Student: One residue stands out on this target: its only tryptophan, which sits where a nanobody's framework proline rests against it. The target is a PemK/MazF family toxin from Neglectibacter timonensis, and the sequence may be just one domain of it.
Target sequence: MIDVTIQTGDMYWCDLGAGGDSDKIRKMRPVIVVKCEQNSTLAHVVPLTGNPHKPRNLRHITIMGYGLHKPSTTLIEQVCLVEKASLNGRIGSIRGTEELEQILTCLAQYFSPDAA
Starting nanobody: QVQLVETGGGSVQAGDSLTLSCAASERISSFNRVGWYRQVPGKEREPVAALLIADDATNYADSVEGRFTISRDNAKNTMYLRMSSLKPEDTAVYYCAAVRLSSSGTLRYYWGQGTQVTVSS

Co-folded model of the target and the binder:
């Protein structure tokens, strides 16, 4: 038995639960945990992609290393809520890094009333 | 104490099929997630397939989608990984895992001992 505590900045393989593909078959995607409370079954995550297509007027931060096999770009506009149980396998963590601070800043700006 | 035992590993040729089994000492329904992972020497263990207990949804790594199927048999307390169209790059030690979310919000992983799958070209 191994206990894993989920923390902000941790990266996981995750089933994002979007019921788009052929009934209930889903793909695992890498995600970063951006908000997580200790006594909740839920966490907020931002997906990562190796093949980014930038929307206009959004800044995506790219992460290299930390257990990732390739450069991976944060899709901050796709921030979503998941069950912690959907976090399949830990990739690594950017906790305590400037990259995490930049991602959280971009999220805050994304939700700004004047960020249209 | 939760125990998981993998069986069904072996050596096969590329293009063959193989089914792995994982017998659990507790009811599969007592977990939040069950799944299969694999590890190649010198690399970290990676997820292959998972089944979420609450809604029976399945998910797969890109490298195995369309070729592998996870399933369970609750009466036998067993989960399965059906692997078809096997490739040499599928060679690894395969581990089953069961995951329970604790009251403190941690993921508790229970692991099997692993079973070797070797795919020759």
């Amino acid at each position: 038995m191994i206990d894993v505590t989920i923390q902000t900045g941790d990266m996981y393989w995750c089933d994002l639960g979007a019921g788009g593909d052929s009934d209930k078959i889903r793909k695992m995607r890498p995600v970063i945990v951006v908000k997580c409370e200790q006594n909740s079954t839920l966490a907020h995550v931002v997906p990562l992609t190796g093949n980014p297509h930038k929307p206009r007027n959004l800044r995506h931060i790219t992460i290299m290393g930390y257990g990732l096999h390739k450069p991976s770009t944060t899709l901050i506009e796709q921030v979503c809520l998941v069950e912690k149980a959907s976090l399949n396998g830990r990739i690594g963590s950017i906790r305590g890094t400037e990259e995490l601070e930049q991602i959280l800043t971009c999220l805050a700006q994304y939700f700004s009333p004047d960020a249209a | 104490q939760v125990q998981l035992v993998e069986t069904g590993g072996g050596s096969v040729q590329a293009g063959d099929s193989l089914t792995l089994s994982c017998a659990a000492s507790e009811r599969i329904s007592s977990f939040n997630r069950v799944g299969w992972y694999r590890q190649v020497p010198g690399k970290e263990r990676e997820p292959v397939a998972a089944l979420l207990i609450a809604d029976d949804a399945t998910n797969y790594a890109d490298s195995v989608e369309g070729r592998f199927t996870i399933s369970r048999d609750n009466a036998k307390n067993t989960m399965y990984l059906r692997m078809s169209s096997l490739k040499p790059e599928d060679t690894a030690v395969y581990y089953c895992a069961a995951v329970r979310l604790s009251s403190s919000g941690t993921l508790r992983y229970y692991w099997g001992q692993g079973t070797q799958v070797t795919v020759s070209s």
What holds the two together?

Tutor: Nobody has measured any binding here; the structures and the verdicts alike are computed. Numbering runs sequentially along each chain. In the starting model, the binder's Pro47 rests on the target's Trp13 and Met28. CDR2 faces a basic loop, where the binder's Asp55 forms a salt bridge with the target's Arg26. CDR1 offers Arg33, which hydrogen-bonds around the target's Ala85 to Asn88. CDR3 lies along the target's first strand: the binder's Leu107 covers Ile6 and Lys84, Arg108 pairs with Asp3, and Tyr109 reaches the backbone of Leu87 and Asn88.

Student: Trial 1 makes three edits in CDR3: S103G, R108A and Y109F. How does it do?

Tutor: It is inferior by the score, and by a wide margin, so the working design stays as it is. Ser103 only grazes the target's Asn39, but Arg108 has its salt bridge with Asp3, and Tyr109 hydrogen-bonds to the target's backbone. The model can't place the variant reliably, so new contacts can't be read. Alanine has no charge to offer Asp3, which may be part of the trouble, though the three edits can't be separated.

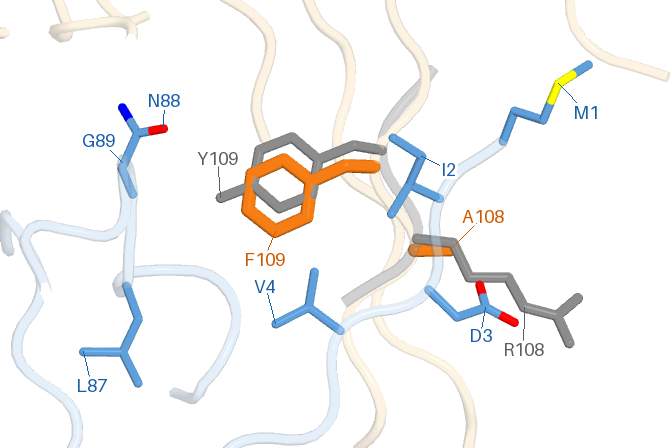
Close-up of Y109F and R108A, old side chains gray and new ones orange, with the target's Met1, Asp3, Leu87 and Asn88 among the residues in blue. Throughout, dashed lines are the polar contacts of just the one model drawn; some don't hold up in repeat predictions, and the text doesn't count them.

Student: Trial 2 spreads out, with N32L in CDR1, D55W in CDR2 and L107D in CDR3. What happens?

Tutor: It is far less likely to bind, by the model, and none of the edits is kept. Asn32 had rested on the target's Ala85, Asp55 had paired with Arg26, and Leu107 had covered Ile6 and Lys84. The new placement is too uncertain to show what replaces them. Tryptophan can't carry the charge that met Arg26, a likely loss, but the blame can't be divided.

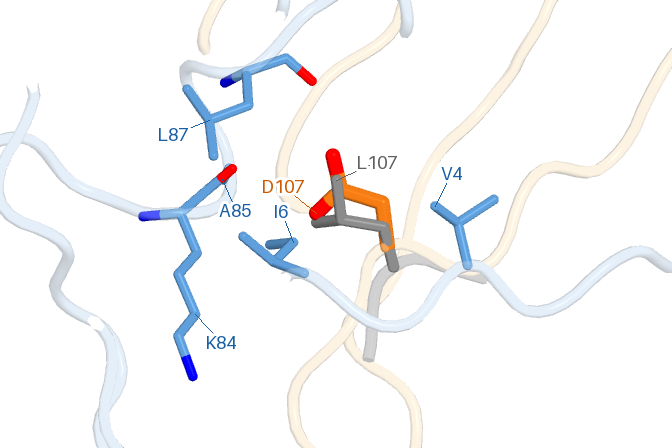
Close-up of L107D, laid onto the earlier design's pose, with the target's Val4, Ile6 and Lys84 among the residues drawn.

Student: Trial 3 is a single edit at that CDR3 leucine: L107E. Could an acid do well beside the target's Lys84?

Tutor: It falls far behind in the prediction, and Leu107 stays. The leucine packs against the target's Ile6 as well as Lys84, while its backbone bonds with that of Val4. No dependable pose exists for the glutamate. The probable reason is that a charged side chain suits the greasy neighborhood of Ile6 poorly, even with a lysine close by.

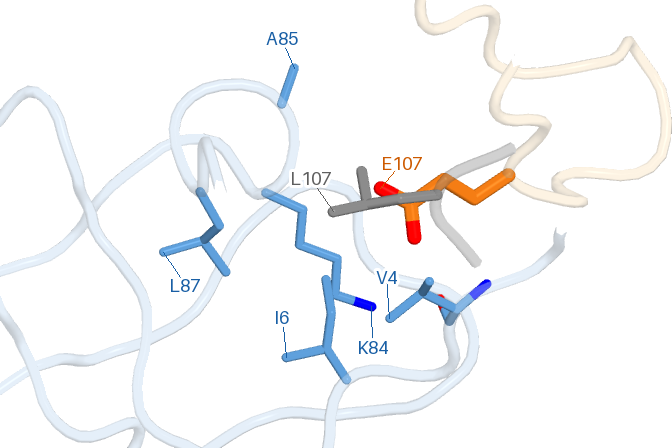
Close-up of L107E, laid onto the earlier design's pose, with the target's Val4, Ile6 and Lys84 among the residues drawn.

Student: Trial 4 returns to CDR3 with T106R, R108K and Y109Q. Lysine at least keeps the positive charge at 108.

Tutor: Even so, the trio is expected to reduce affinity, and the working design is unchanged. Before the edits, Thr106 packs on the target's Val4, Arg108 pairs with Asp3, and Tyr109 packs on Val4 and bonds to the backbone of Leu87 and Asn88. The variant's own contacts are unclear. Glutamine is polar but has no aromatic ring, which may cost contact with Val4; the trial doesn't show which edit matters most.

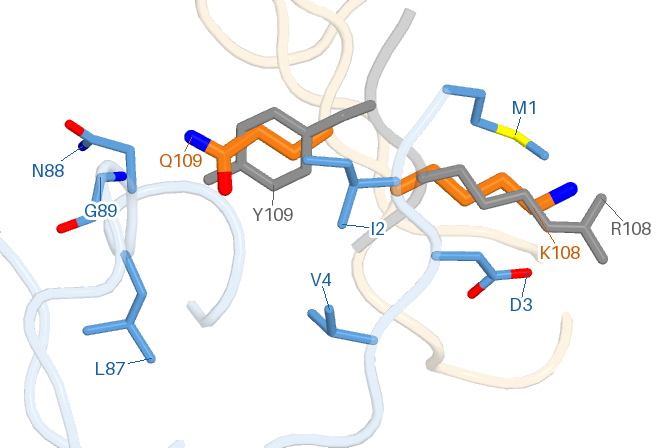
Close-up of Y109Q and R108K, with the target's Met1, Asp3, Val4 and Asn88 among the residues drawn.

Student: Trial 5 changes only CDR2's Asp55: D55Q. The size hardly changes, but the charge goes.

Tutor: It comes out behind in the prediction, so Asp55 remains. That aspartate forms a salt bridge with the target's Arg26. Glutamine is polar but neutral, so the lost charge pairing is the likeliest reason, although the model gives no firm view of where Gln55 ends up.

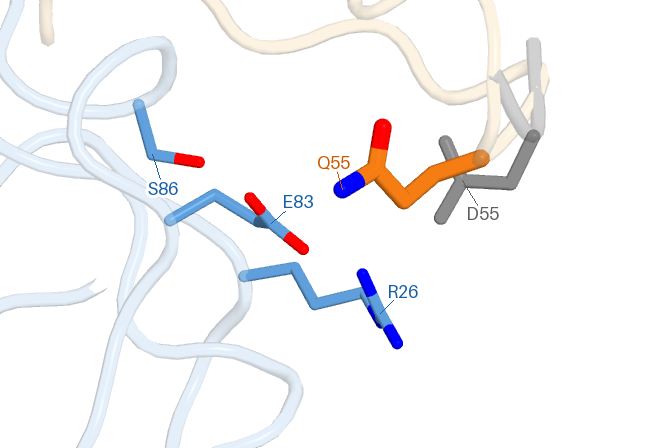
Close-up of D55Q, with the target's Arg26, Glu83 and Ser86 drawn.

Student: Trial 6 brings in three aromatic residues: T58W in CDR2, with T106F and R108Y in CDR3. Is more ring surface useful here?

Tutor: The combination is inferior by the score, and nothing carries forward. Thr58 meets the target's Lys24 and Arg26 through backbone hydrogen bonds, Thr106 packs on Val4, and Arg108 holds Asp3. Where the new rings settle can't be said with confidence. Tyrosine carries no positive charge for Asp3, a plausible cost, but the other two edits may contribute.

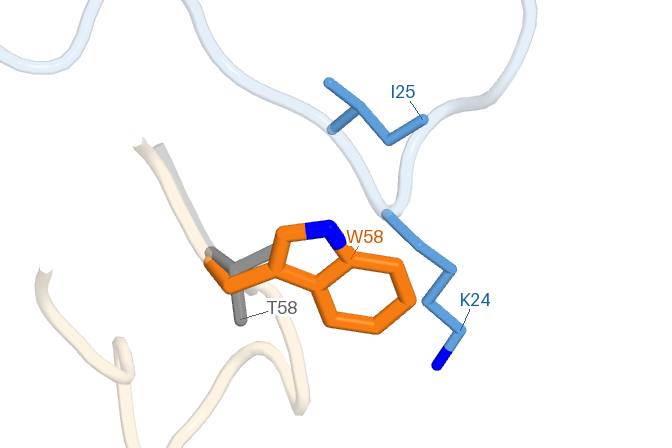
Close-up of T58W, with the target's Lys24 and Ile25 drawn.

Student: Trial 7 isolates the CDR3 tyrosine with Y109A. What does the side chain contribute?

Tutor: Without it, the design is less likely to bind, by the model, so Tyr109 stays. The tyrosine packs on the target's Val4 and hydrogen-bonds to the backbone of Leu87 and Asn88. Alanine has neither the ring nor the hydroxyl, so both kinds of contact are probably lost, though the variant's pose is too unsure to confirm it.

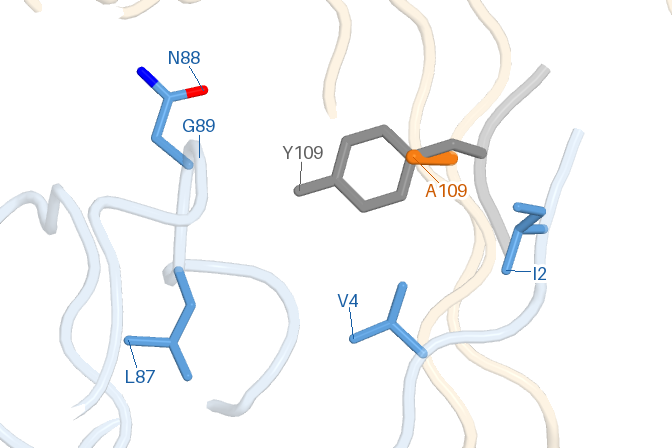
Close-up of Y109A, with the target's Val4, Leu87 and Asn88 among the residues drawn.

Student: Trial 8 makes R108Y alone, so position 108 gets its own test.

Tutor: The change is expected to reduce affinity greatly, and Arg108 is kept. The arginine packs on the target's Met1 and Asp3 and forms a salt bridge with that aspartate. Tyrosine could still offer surface to Met1 but no charge to Asp3, which is the likely weakness. Its actual position isn't resolved.

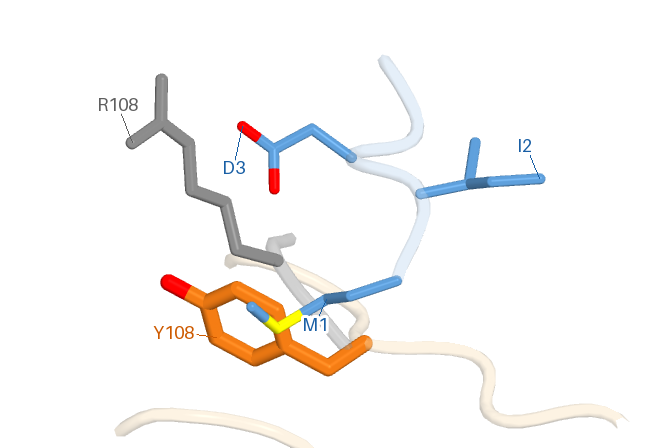
Close-up of R108Y, with the target's Met1, Ile2 and Asp3 drawn.

Student: Trial 9 goes to CDR2 with A57R. Doesn't that put an arginine right beside the target's Arg26?

Tutor: It does, yet the variant is superior by the score, and A57R joins the working design. Ala57 only packed on Arg26. Arg57 forms a salt bridge with the target's Asp15, hydrogen-bonds to its backbone, and packs on Gly17 and Arg26. Pairing with Asp15 probably outweighs the nearness of a like charge. There are losses too: Tyr37's bond to the backbone of Asn88, and Pro47's contacts with Trp13 and Met28.

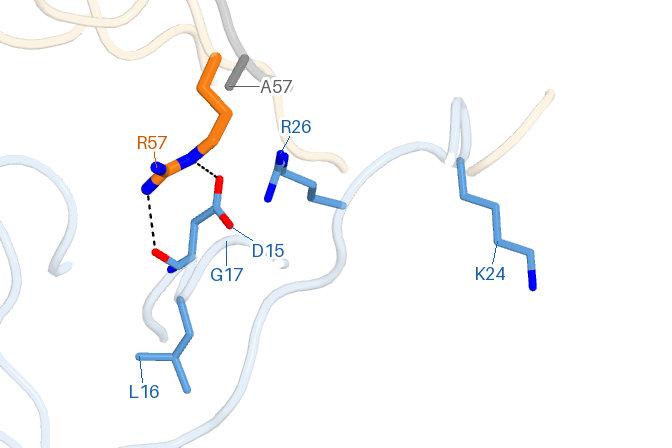
Close-up of A57R, with the target's Asp15, Gly17 and Arg26 among the residues drawn.

Student: From that new base, trial 10 tries R108W in CDR3. Might a bigger ring cover the target's Met1?

Tutor: It ends up far behind in the prediction, so the working design keeps Arg108. Again the old side chain has a salt bridge with the target's Asp3 and packing on Met1. Tryptophan is large but neutral, so size probably can't replace the charge. The model doesn't settle on a trustworthy arrangement for it.

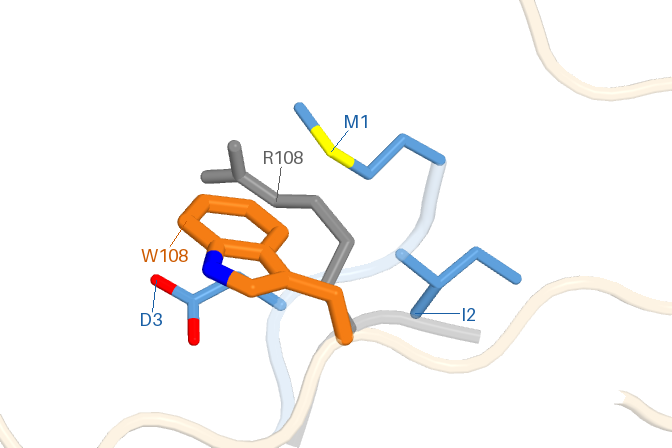
Close-up of R108W, with the target's Met1, Ile2 and Asp3 drawn.

Student: Trial 11 is a gentle swap in CDR1: R33K, one positive side chain for another.

Tutor: The lysine version is less likely to bind, by the model, and isn't carried forward. This time the pose is readable. Lys33 keeps the hydrogen bonds to the backbone of the target's Ala85 and Leu87, and adds packing on Ala85 and a bond to Asn88. Pro47 even regains Trp13 and Met28, while Tyr37 loses a bond to Asn88. These contacts don't explain the lower standing.

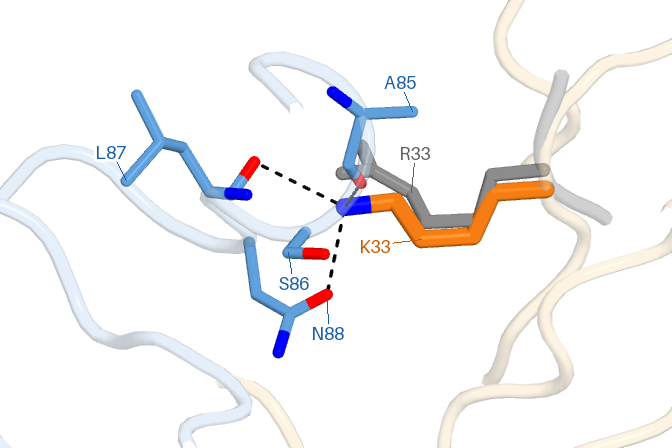
Close-up of R33K, with the target's Ala85, Ser86, Leu87 and Asn88 drawn.

Student: Trial 12 puts a shorter, neutral side chain at the same place: R33N.

Tutor: That is expected to reduce affinity as well, so Arg33 remains. Asn33 still bonds to the backbone of the target's Ala85 and gains a bond to Asn88, but it loses the one to Leu87's backbone. Its shorter reach may be why.

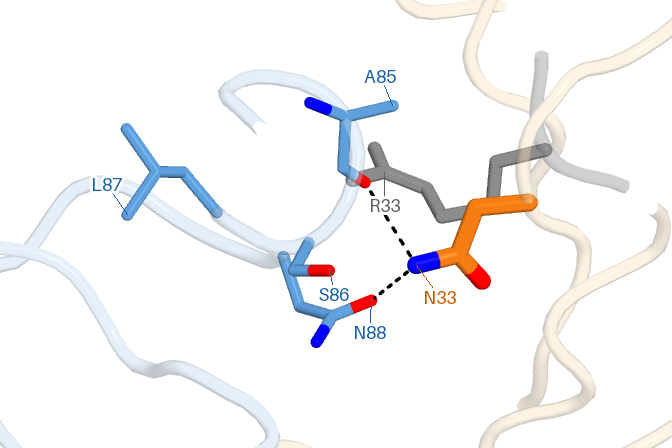
Close-up of R33N, with the target's Ala85, Ser86, Leu87 and Asn88 drawn.

Student: Trial 13 edits the CDR2 arginine that was carried forward: R57N. Asparagine would remove the like charge near the target's Arg26.

Tutor: It would, but the result is far inferior by the score, and Arg57 stays. The arginine's salt bridge and backbone hydrogen bond both involve the target's Asp15. Neutral asparagine can't make that charge pair, the likeliest cause of the drop, though its own pose is uncertain.

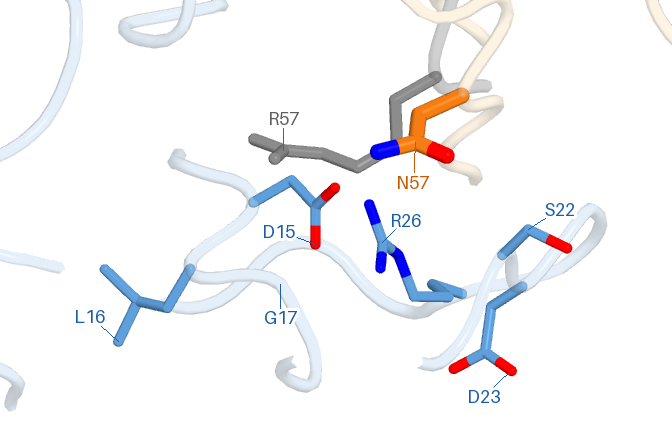
Close-up of R57N, with the target's Asp15, Gly17 and Arg26 among the residues drawn.

Student: Trial 14 combines N32D and R33K in CDR1 with S102T in CDR3. So R33K is back, in company.

Tutor: In this company, the design comes out ahead in the prediction, and all three edits are carried forward. Lys33 makes the same contacts with the target's Ala85, Leu87 and Asn88 as it did alone. Asp32 merely grazes Ala85, where Asn32 had packed, and residue 102 has no steady contact before or after. Since R33K alone fell short, the gain depends on N32D, S102T or both, but the contacts don't show how.

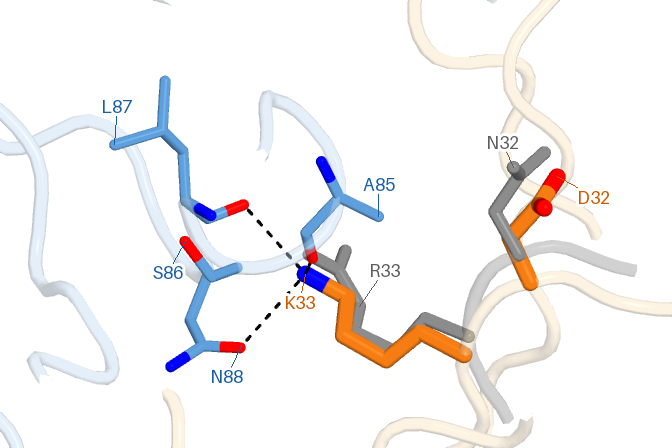
Close-up of R33K and N32D, with the target's Ala85, Ser86, Leu87 and Asn88 drawn.

Student: Trial 15 helps to separate them: D32N restores the old CDR1 residue and leaves Lys33 and Thr102 in place.

Tutor: The reversal is less likely to bind, by the model, so Asp32 stays. It isolates a predicted benefit of aspartate in this setting. Both side chains touch the target's Ala85 only lightly, so the contacts leave the preference unexplained.

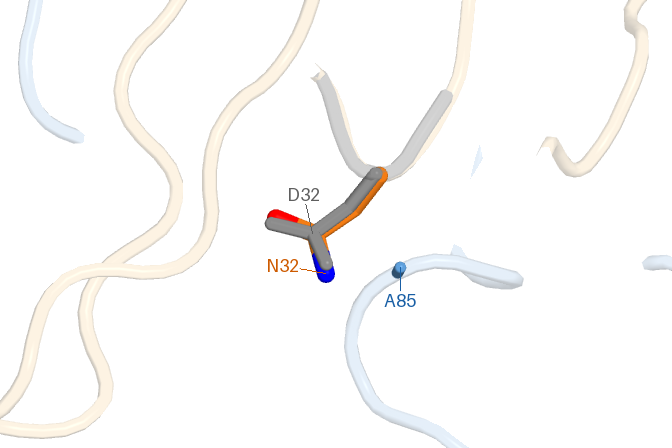
Close-up of D32N, with the target's Ala85 drawn.

Student: Trial 16 takes K33N in CDR1 together with S104K and R108G in CDR3.

Tutor: The set is expected to reduce affinity by a large amount, and the working design doesn't change. Lys33 has its bonds around the target's Ala85 to Asn88, Ser104 lightly meets Gln38 and Asn39, and Arg108 pairs with Asp3. What survives of this can't be seen reliably. Glycine has no side chain to pair with Asp3, one probable cost among three edits.

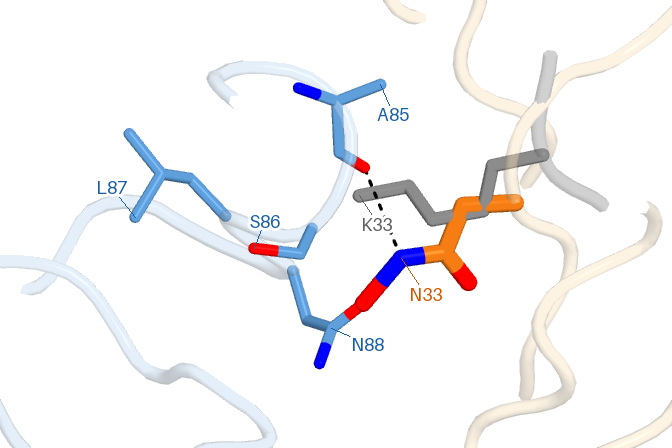
Close-up of K33N, with the target's Ala85, Ser86, Leu87 and Asn88 drawn.

Student: Trial 17 stays in CDR3: S103N, G105Q and L107G.

Tutor: This one trails far behind in the prediction, and all three original residues remain. Ser103 has only a light touch on the target's Asn39. Gly105 uses its backbone to hydrogen-bond with Lys84, and Leu107 packs on Ile6 and Lys84. Glycine at 107 would give up that greasy side chain, a likely contributor, but the edits are not separated and the pose is unclear.

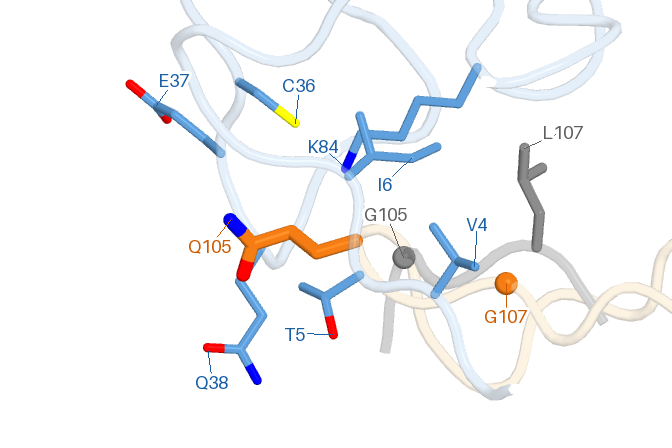
Close-up of L107G and G105Q, with the target's Val4, Ile6, Gln38 and Lys84 among the residues drawn.

Student: Trial 18 pairs T58N in CDR2 with G105R and L107F in CDR3. Phenylalanine is at least greasy.

Tutor: Still, the variant is much inferior by the score, and none of it is adopted. Thr58 now barely meets the target's Arg26, while Gly105 and Leu107 both engage Lys84. Arg105 would bring a positive charge towards that lysine, a plausible problem. With no reliable pose and three edits together, Phe107 can't be judged by itself.

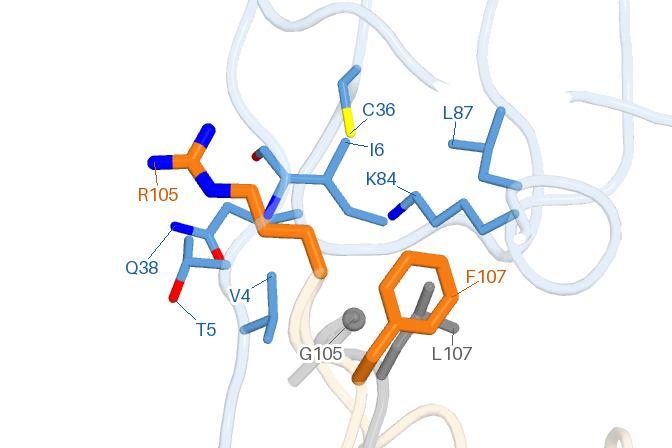
Close-up of L107F and G105R, with the target's Val4, Ile6 and Lys84 among the residues drawn.

Student: Trial 19 is one edit in CDR2: N59V, a polar side chain for a greasy one.

Tutor: Valine is expected to reduce affinity, so Asn59 stays. Val59 still packs on the target's Asp15, Arg26 and Met28, and adds Lys27. Elsewhere, the binder's Tyr109 loses its hydrogen bond to the backbone of Asn88. A greasy side chain is probably a poorer match for such charged neighbors.

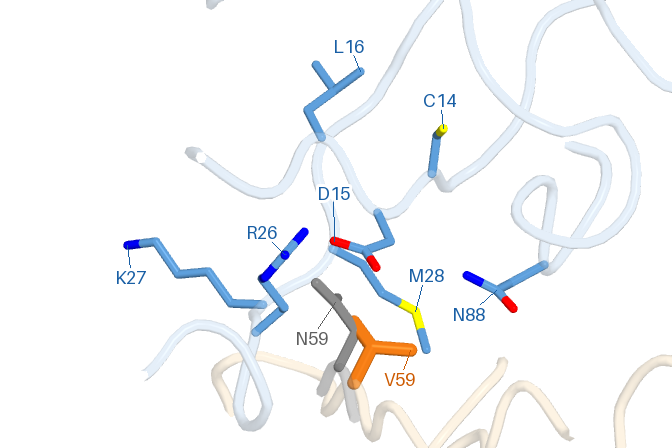
Close-up of N59V, with the target's Asp15, Arg26, Lys27 and Met28 among the residues drawn.

Student: Which design leads after all that, and what does this target want from a binder?

Tutor: The best is the design from trial 14, carrying N32D, R33K, A57R and S102T. It is predicted to be far better than the start, with moderate confidence in its modelled interface.
Final design: QVQLVETGGGSVQAGDSLTLSCAASERISSFDKVGWYRQVPGKEREPVAALLIADDRTNYADSVEGRFTISRDNAKNTMYLRMSSLKPEDTAVYYCAAVRLTSSGTLRYYWGQGTQVTVSS

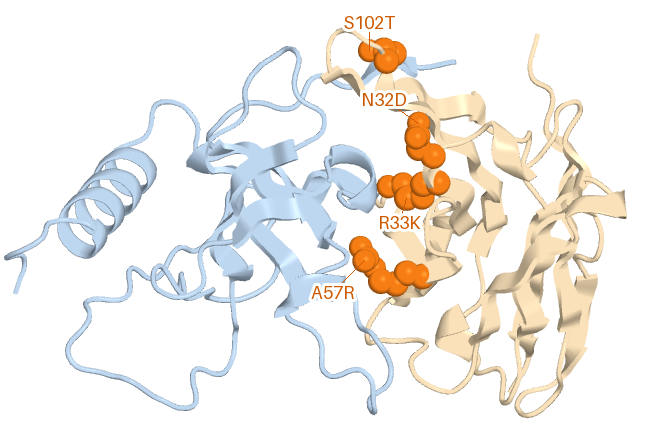
The whole final complex, target pale blue and binder pale orange, with the side chains that differ from the start as orange spheres.

Tutor: The predictions favor matching charges around the edges. Position 57 wants arginine for the target's Asp15; alanine and asparagine both fare worse. Position 108 wants arginine for Asp3: tyrosine and tryptophan each fail alone, while lysine was tried only in company. At 55, aspartate suits Arg26 better than neutral glutamine.

In the middle of CDR3, keep leucine at 107 against Ile6, and avoid acids there; glycine and phenylalanine were seen only in mixed trials. Keep tyrosine at 109, since alanine loses ground by itself. Asparagine at 59 is favored over valine. Leave glycine at 105, more tentatively, because its replacements always came with other edits.

CDR1 depends on context. Lysine at 33 belongs to the best design but did worse than arginine when introduced alone, and aspartate at 32 helps once Lys33 and Thr102 are present. Above all, avoid giving up a charge that already has a partner on the target, or putting a charge where a greasy side chain is packed.